Target, 7,8-dihydroneopterin aldolase from Oceanospirillales: MDKVLIEQLEVSTVIGVYEWEKQQPQPLIIDLAMDIDCTAAMQSDDLTDALDYAKVAELVTQYCNKEQFQLLEKLAGELIRLIFTEFSVAAVKIKIRKPQAIENGIAAVECFRTREQMN

Starting nanobody (both chains numbered sequentially): EVKLVESGGGLVQPGGSLRLSCAASGGIFSMHSMGWYRQTPGKQRDLVADILAVGLTNYGDSVKGRFTISRDNTKNTVYLQMNSLKPEDTAVYYCARREPPGGIDEALRKHYWGQGTQVTVSS

Predicted structure:
Amino acid sequence: MDKVLIEQLEVSTVIGVYEWEKQQPQPLIIDLAMDIDCTAAMQSDDLTDALDYAKVAELVTQYCNKEQFQLLEKLAGELIRLIFTEFSVAAVKIKIRKPQAIENGIAAVECFRTREQMN
Amino acid sequence: EVKLVESGGGLVQPGGSLRLSCAASGGIFSMHSMGWYRQTPGKQRDLVADILAVGLTNYGDSVKGRFTISRDNTKNTVYLQMNSLKPEDTAVYYCARREPPGGIDEALRKHYWGQGTQVTVSS
């Protein structure tokens, strides 16, 4: 399946279980891979046939800025739900890196869902 | 089948308040973005407010600060709290389920519509 990608989307999110994490946002780095058939857009060069990846990035950023979470898994699930409900994609893979979670490495979650799995 | 039933309209004086409700059925409510639109005779339906499945909200400029959209996923219901009502808010208000657009152009977005509820703001 063809994919549209957004790589290294930097967002600011209040996330974590510790009190200092609840008091201020921290940076997250998000990769998205969205399954969509690009055939029509390849032929037409028509905006009506394309996924609006700029709008995807905008909505993801807005959501992360406005909401608070404890778990990366919860944020991933909500972002997948956002994408499926606002865009006509068949599947979504999301990877969320939380650089401040551990001192000498980068914690991340990676989740994948098809639209059928959200039913 | 998608079914949307609005309620809560009526006649109110300027400065008053109303709360509109929209009960939705058909599909999984938490997987749908919802909106309130309004229409005066001879004009197109204008977006008043929308609320995404995940809870993000947007408002038309003329209602910001006065209207609040909310949803209750346990009751499959979306609400519009309308405060500080003005005569220009007079319209038929429609609940809508907003479908994902097929492309970049927002005009391609499809909707399922309710039947509408009249709101009249008159002294």

Every structure and outcome here was computed, and none was measured.

Trial 1 introduced p.Leu56Ile + p.Arg98Asn + p.Pro100Glu into the nanobody. Leu56 in CDR2 had rested against target Gln62 and Tyr63, and Pro100 in CDR3 against target Glu86 and Phe87, while Arg98 had no regular partner. The calculation strongly disfavored this variant relative to the starting design, which remained the baseline. No reliable binding pose emerged, possibly because the new glutamate was repelled by target Glu86.

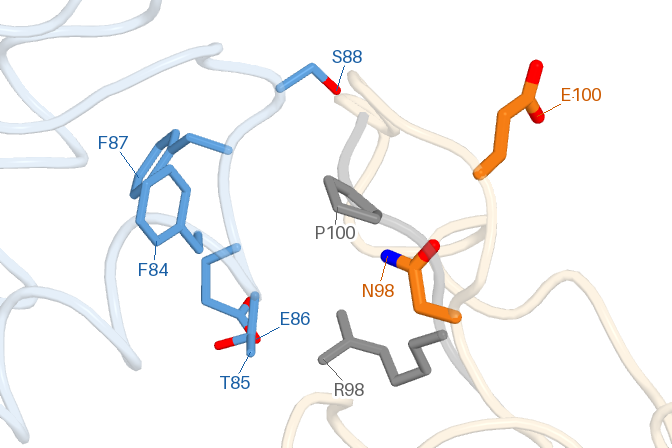
Substitutions p.Arg98Asn + p.Pro100Glu overlaid on the earlier pose, with old side chains gray, new ones orange and target Phe84 through Ser88 blue. The close-ups each come from a single predicted structure, whose polar contacts are dashed; some don't hold up in repeat predictions, and the text doesn't count them.

Trial 2 combined p.Ile28Leu + p.Met31Leu + p.Leu56Ser. In CDR1, Ile28 had touched target Asn119, and Met31 target Arg81, Thr85 and Met118; Leu56 had met target Gln62 and Tyr63. The set was heavily disfavored, and its placement became uncertain. Serine probably gave up nonpolar contact, and branched leucine may have fitted less well than flexible methionine.

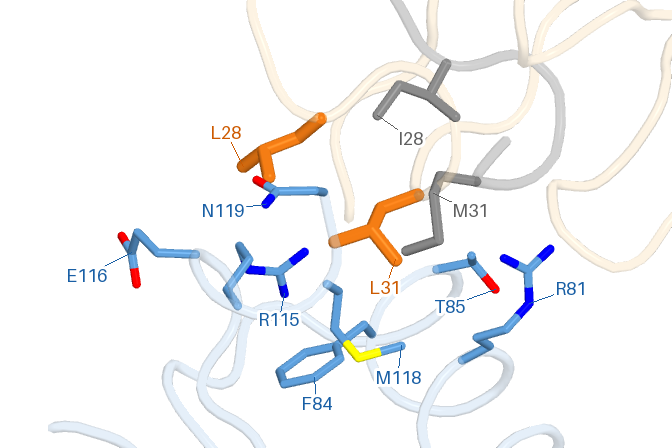
Substitutions p.Ile28Leu + p.Met31Leu beside target Arg81, Thr85, Met118 and Asn119.

In trial 3, p.Leu52Ile + p.Leu56Arg + p.Gly103Gln replaced two CDR2 leucines, lying against target Leu59/Glu86 and Gln62/Tyr63 respectively, and a CDR3 glycine that grazed target Leu47, Thr48 and Ala50. The calculation disfavored it by a wide margin and gave no trustworthy complex. Added charge at 56 or bulk at 103 could have contributed.

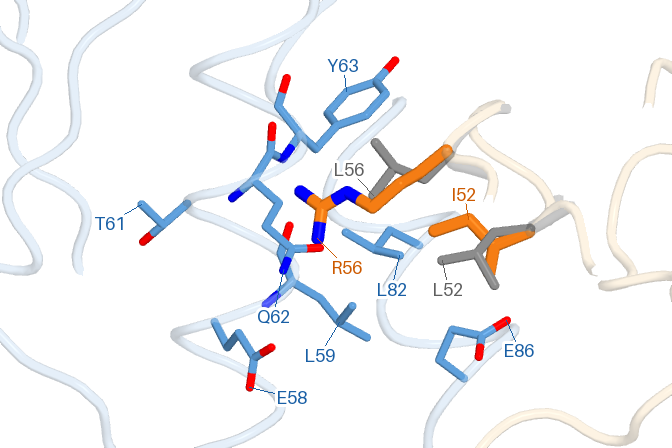
Substitutions p.Leu52Ile + p.Leu56Arg overlaid on the earlier pose, near target Leu59, Gln62, Tyr63 and Glu86.

Trial 4 tested p.Ala53Val + p.Pro100Leu + p.Leu108Ile. Ala53 in CDR2 had made a backbone hydrogen bond to target Arg81 and touched Thr85; in CDR3, Pro100 had contacted target Glu86 and Phe87, and Leu108 target Thr48. The result was strongly disfavored, without a dependable pose. Valine may have crowded a close approach, or losing proline may have loosened the loop.

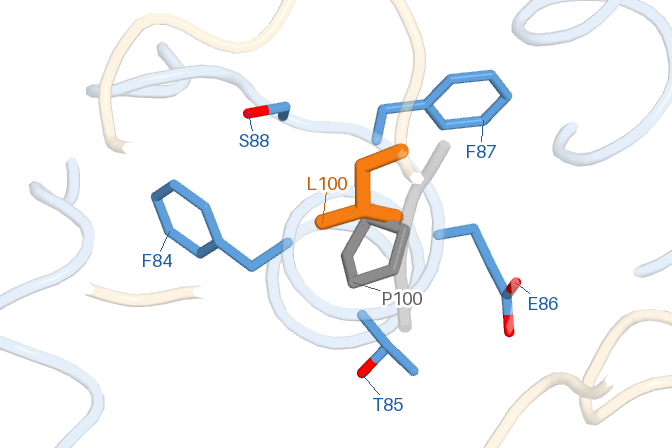
Substitution p.Pro100Leu with target Phe84 through Ser88.

Trial 5 altered CDR3 with p.Pro100Leu + p.Ile104Phe + p.Arg109His. Pro100 had adjoined target Glu86 and Phe87, Ile104 had nestled among target Leu47, Ala50 and Asp52 with a backbone bond to Leu47, and Arg109 had formed a salt bridge with target Glu86. This was also sharply disfavored. No convincing arrangement was found, leaving loop flexibility, an oversized ring and lost charge as possible causes.

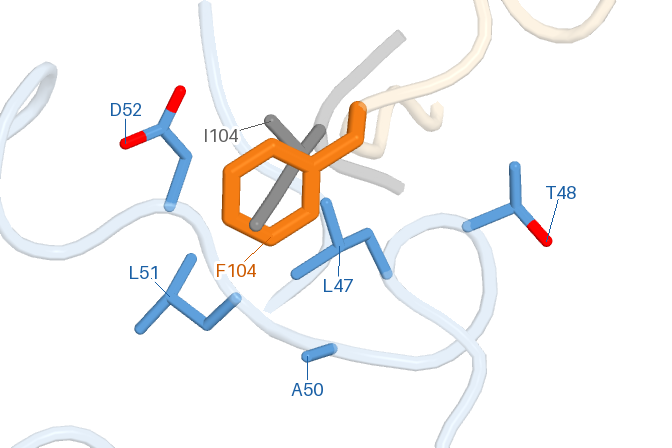
Substitution p.Ile104Phe near target Leu47, Ala50 and Asp52.

Trial 6 was p.Ser30Gly alone, at a CDR1 residue whose backbone hydrogen-bonded to target Arg81. The calculation disfavored it. That bond survived, and new contacts included a salt bridge from binder Arg98 to target Glu86. However, binder Ile28, Met31 and Pro100 lost target Asn119, Thr85 and Phe87 respectively, and binder Asp105 approached the like-charged target Asp49. Glycine's flexibility may have let the interface shift.

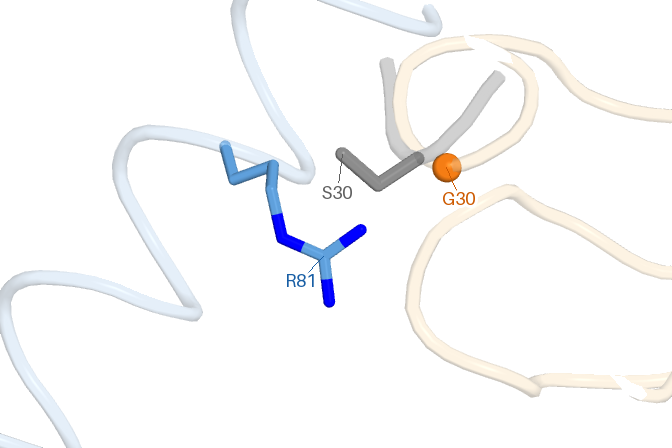
Substitution p.Ser30Gly beside target Arg81.

Trial 7, p.Arg98Trp, changed a CDR3 residue with no persistent target contact in the baseline. It was strongly disfavored, and the nanobody could not be placed reliably. Direct contacts did not explain this, though the arginine may have supported the loop or supplied useful charge near target Glu86.

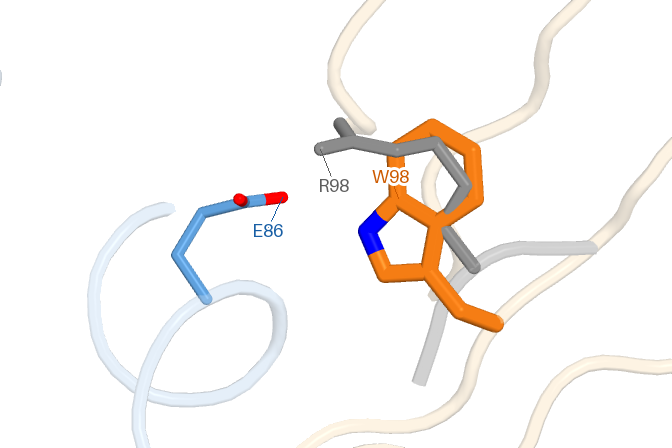
Substitution p.Arg98Trp overlaid on the earlier pose, near target Glu86.

Trial 8 brought together p.Ser30Gly + p.Gly103Glu + p.Leu108Phe. Ser30 had bonded to target Arg81, Gly103 had skimmed target Leu47, Thr48 and Ala50, and Leu108 had leaned on target Thr48. The baseline was favored by far, and the variant's pose was unresolved. Glycine at 30 had already hurt alone, and the larger CDR3 side chains perhaps added crowding.

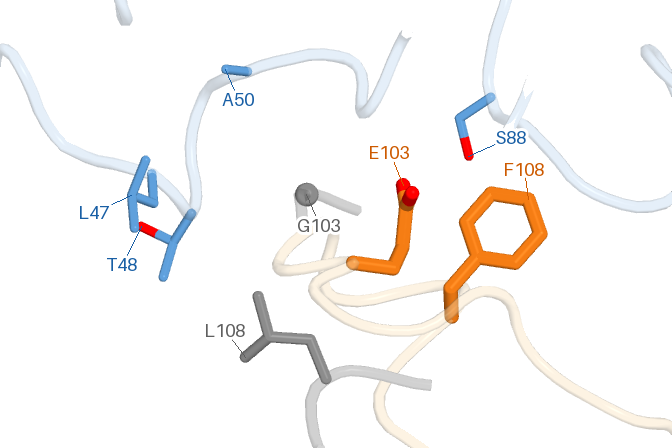
Substitutions p.Gly103Glu + p.Leu108Phe overlaid on the earlier pose, near target Leu47, Thr48 and Ala50.

In trial 9, p.Ser30Glu + p.Ser33Lys + p.Gly102Thr replaced the CDR1 serines that hydrogen-bonded to target Arg81 and Glu86, plus a CDR3 glycine that brushed target Thr48. The calculation heavily disfavored the combination and settled on no clear pose. Despite its complementary charge, lysine may have been too long for the space beside target Glu86.

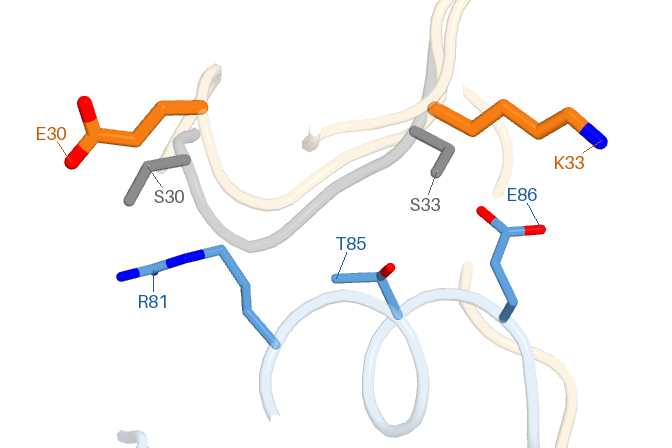
Substitutions p.Ser30Glu + p.Ser33Lys with target Arg81, Thr85 and Glu86.

Trial 10 made one substitution, p.Gly102Ser, at that same glycine beside target Thr48. It was favored and became the baseline. Serine still only brushed the threonine, and binder Ile104 lost its backbone bond to target Leu47, so the contacts did not account for the gain. A less flexible loop was one possibility.

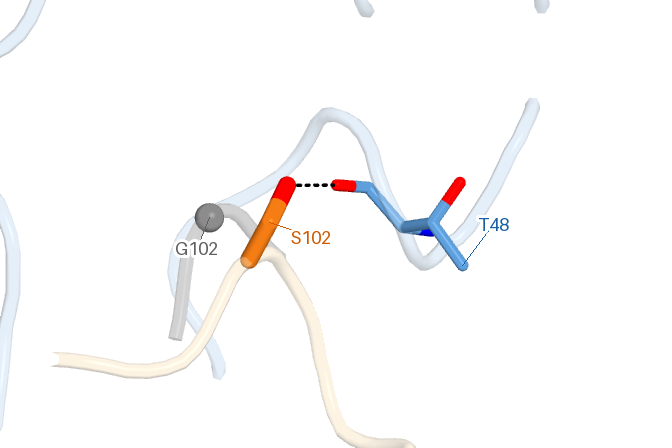
Substitution p.Gly102Ser beside target Thr48.

Trial 11 applied p.Arg109Lys to the CDR3 arginine paired with target Glu86. The calculation strongly disfavored the exchange. Lysine kept the charge but made no lasting target contact, suggesting that arginine's reach or its broad hydrogen-bonding group mattered.

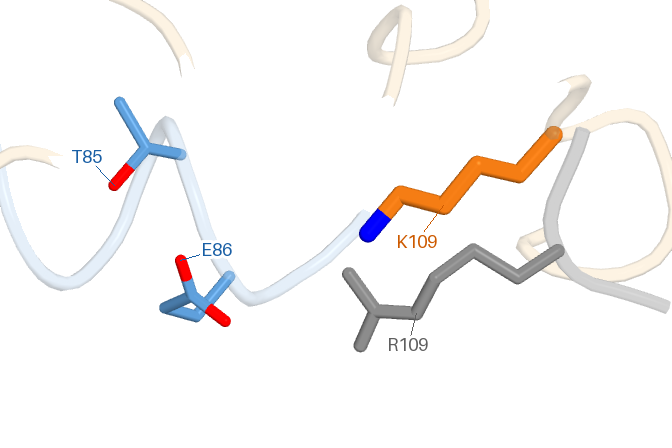
Substitution p.Arg109Lys near target Thr85 and Glu86, with the old binder overlaid on the new pose.

Trial 12 comprised p.His32Tyr + p.Ser33Thr + p.Ser102Gly. In CDR1, His32 had lightly touched target Thr85 and Ser33 had bonded to target Glu86; Ser102 had grazed target Thr48. This variant was greatly disfavored. Thr33 kept the hydrogen bond, while Tyr32 and Gly102 had no stable partners. Undoing the serine at 102 probably cost something, but its share could not be separated from that of the bulkier CDR1 residues.

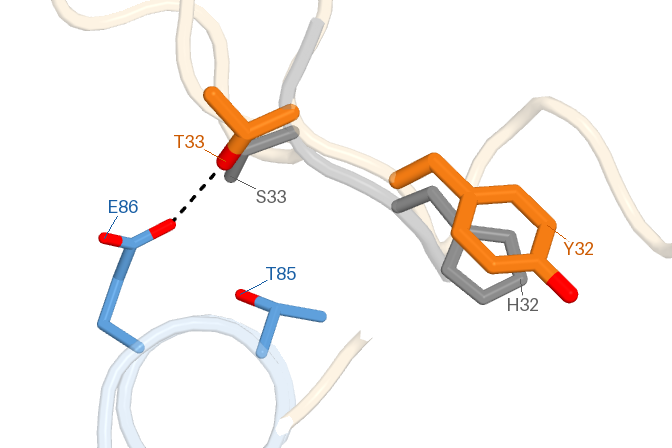
Substitutions p.His32Tyr + p.Ser33Thr with target Thr85 and Glu86.

Trial 13 placed p.Pro101Asn + p.Ser102His + p.Leu108Thr in CDR3. In the baseline, Pro101 had only skirted target Glu86 and Ser88, while target Thr48 had been grazed by Ser102 and contacted more fully by Leu108. The calculation favored the trio, which was carried forward.

Asn101 formed backbone-to-backbone hydrogen bonds with target Glu86 and Ser88. His102 made one with target Asp52 and lay against target Ile36, Asp49 and Ala50, and binder Pro100 gained a backbone bond to target Ser88. Proline lacks an amide hydrogen, so replacing it at 101 plausibly allowed better backbone pairing. These gains apparently outweighed the loss of contact at 108 and of binder Arg109's salt bridge.

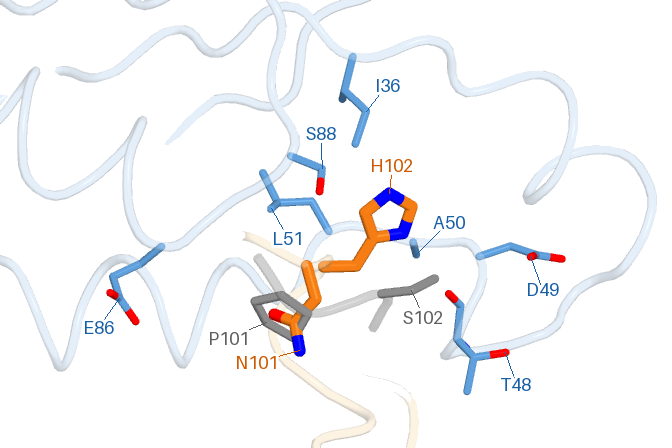
Substitutions p.Pro101Asn + p.Ser102His among target Ile36, Asp49, Ala50, Glu86 and Ser88.

Trial 14 tried p.Ile28Phe + p.Ser33Gly + p.Leu52Asp. Ile28 had touched target Asn119, while Ser33 had hydrogen-bonded to target Glu86 and Leu52 had rested against it. The variant was strongly disfavored and yielded no credible pose. Removing a hydroxyl partner and adding negative charge beside the same glutamate was a likely problem.

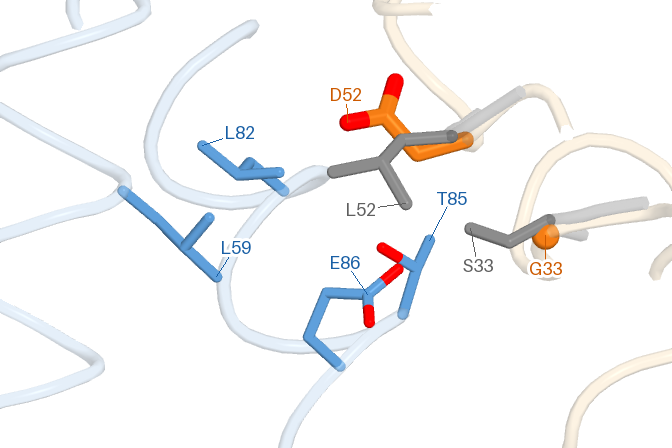
Substitutions p.Ser33Gly + p.Leu52Asp near target Leu59, Leu82, Thr85 and Glu86.

In trial 15, p.Arg109His replaced an arginine that now made only glancing contact with target Glu86. Histidine was disfavored. Its contact was similarly marginal, and binder His102 gained contact with target Leu51, so nothing obvious explained the decline. Being mostly neutral, histidine may have offered less long-range attraction to the glutamate.

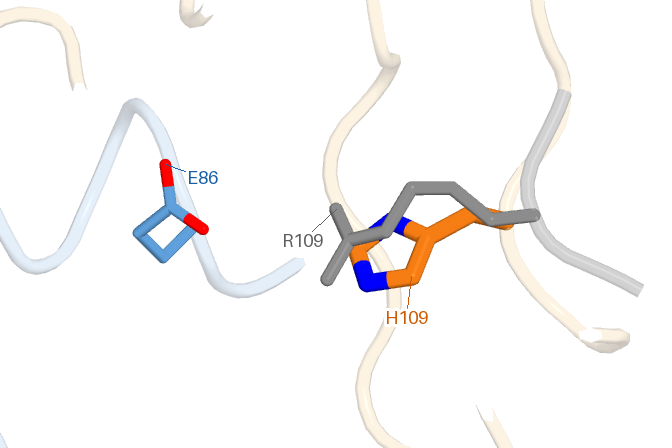
Substitution p.Arg109His beside target Glu86.

Trial 16 changed CDR3 with p.Asn101Arg + p.Thr108Leu + p.His111Tyr. Asn101 had paired with the backbone of target Glu86 and Ser88, whereas Thr108 and His111 had no consistent contacts. Favored by the calculation, this became the baseline.

Arg101 preserved that pairing and added packing and a salt bridge with target Asp52. Leu108 again met target Thr48, and binder Ile104 recovered its backbone bond to target Leu47 and its contact with Ala50. Tyr111 found no steady partner. Binder His102 lost target Ile36, and binder Pro100 lost target Glu86 while trading its Ser88 bond for packing. The new charge pair and restored nonpolar contacts probably helped, although no substitution was isolated.

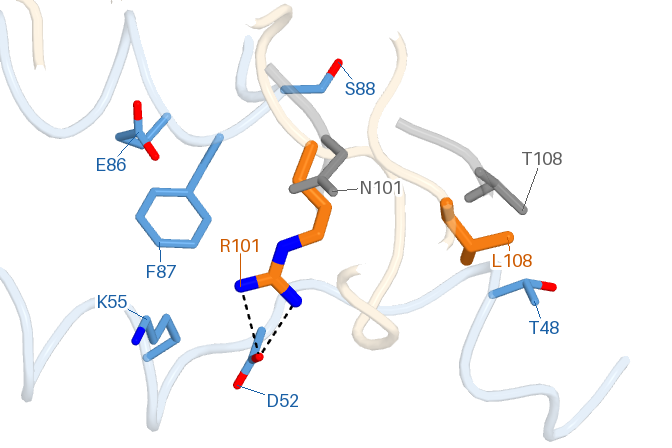
Substitutions p.Asn101Arg + p.Thr108Leu with target Thr48, Asp52, Glu86 and Ser88.

Trial 17 examined p.Ile28Tyr + p.Ser33Leu + p.Ile104Asn. Ile28 had contacted target Asn119, Ser33 had bonded to target Glu86, and Ile104 had sat against target Leu47, Ala50 and Asp52. The calculation strongly disfavored the set, leaving its pose uncertain. Leucine could not supply serine's side-chain hydrogen bond, and asparagine may have suited the largely nonpolar patch poorly.

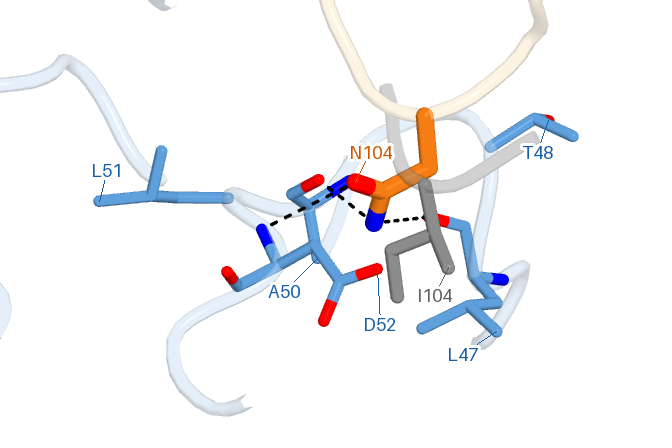
Substitution p.Ile104Asn near target Leu47, Ala50 and Asp52.

The best design came from trial 16 and differed from the start by p.Pro101Arg + p.Gly102His + p.His111Tyr. It was strongly favored over the starting nanobody, with a confidently predicted interface.

Final nanobody: EVKLVESGGGLVQPGGSLRLSCAASGGIFSMHSMGWYRQTPGKQRDLVADILAVGLTNYGDSVKGRFTISRDNTKNTVYLQMNSLKPEDTAVYYCARREPRHGIDEALRKYYWGQGTQVTVSS

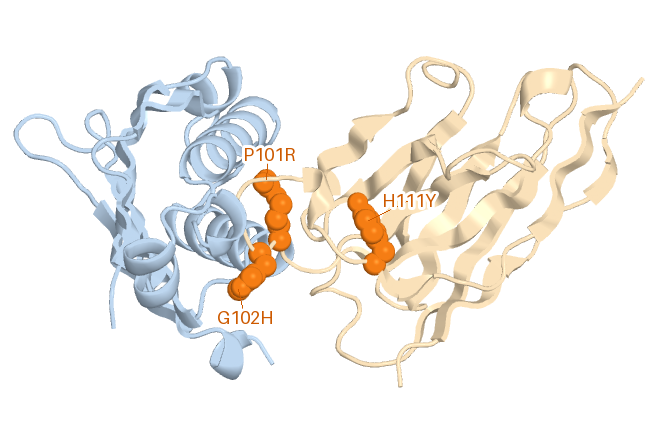
The final complex, with the target pale blue, the binder pale orange and side chains that differ from the start as orange spheres.

Overall, the predictions favored a binder that surrounded target Glu86 with a small hydrogen-bonding Ser33, a nonpolar Leu52, and Arg98 and Arg109, both of which formed salt bridges to it in the final model. In CDR3 they favored keeping Pro100 while opening position 101 to backbone pairing with target Glu86 and Ser88, with arginine there also reaching target Asp52. Serine or histidine at 102 featured in favored designs, although His102 was not among the final model's main contacts.

Nonpolar binder residues carried much of the rest: Ile104 and Leu108 at target Leu47 and Thr48, Val54 and Leu56 around target Tyr63, and Ile28 and Met31 near the target's C-terminus. Small Ser30 and Ala53 held target Arg81 through their backbones.

The predictions went against glycine at 30, tryptophan at 98, and lysine or histidine at 109, each tested alone. Acidic residues near target Glu86, bulk at binder positions 33 or 103, and polar replacements at 56 or 104 also appeared in disfavored designs, but only in combinations, so those warnings were less certain.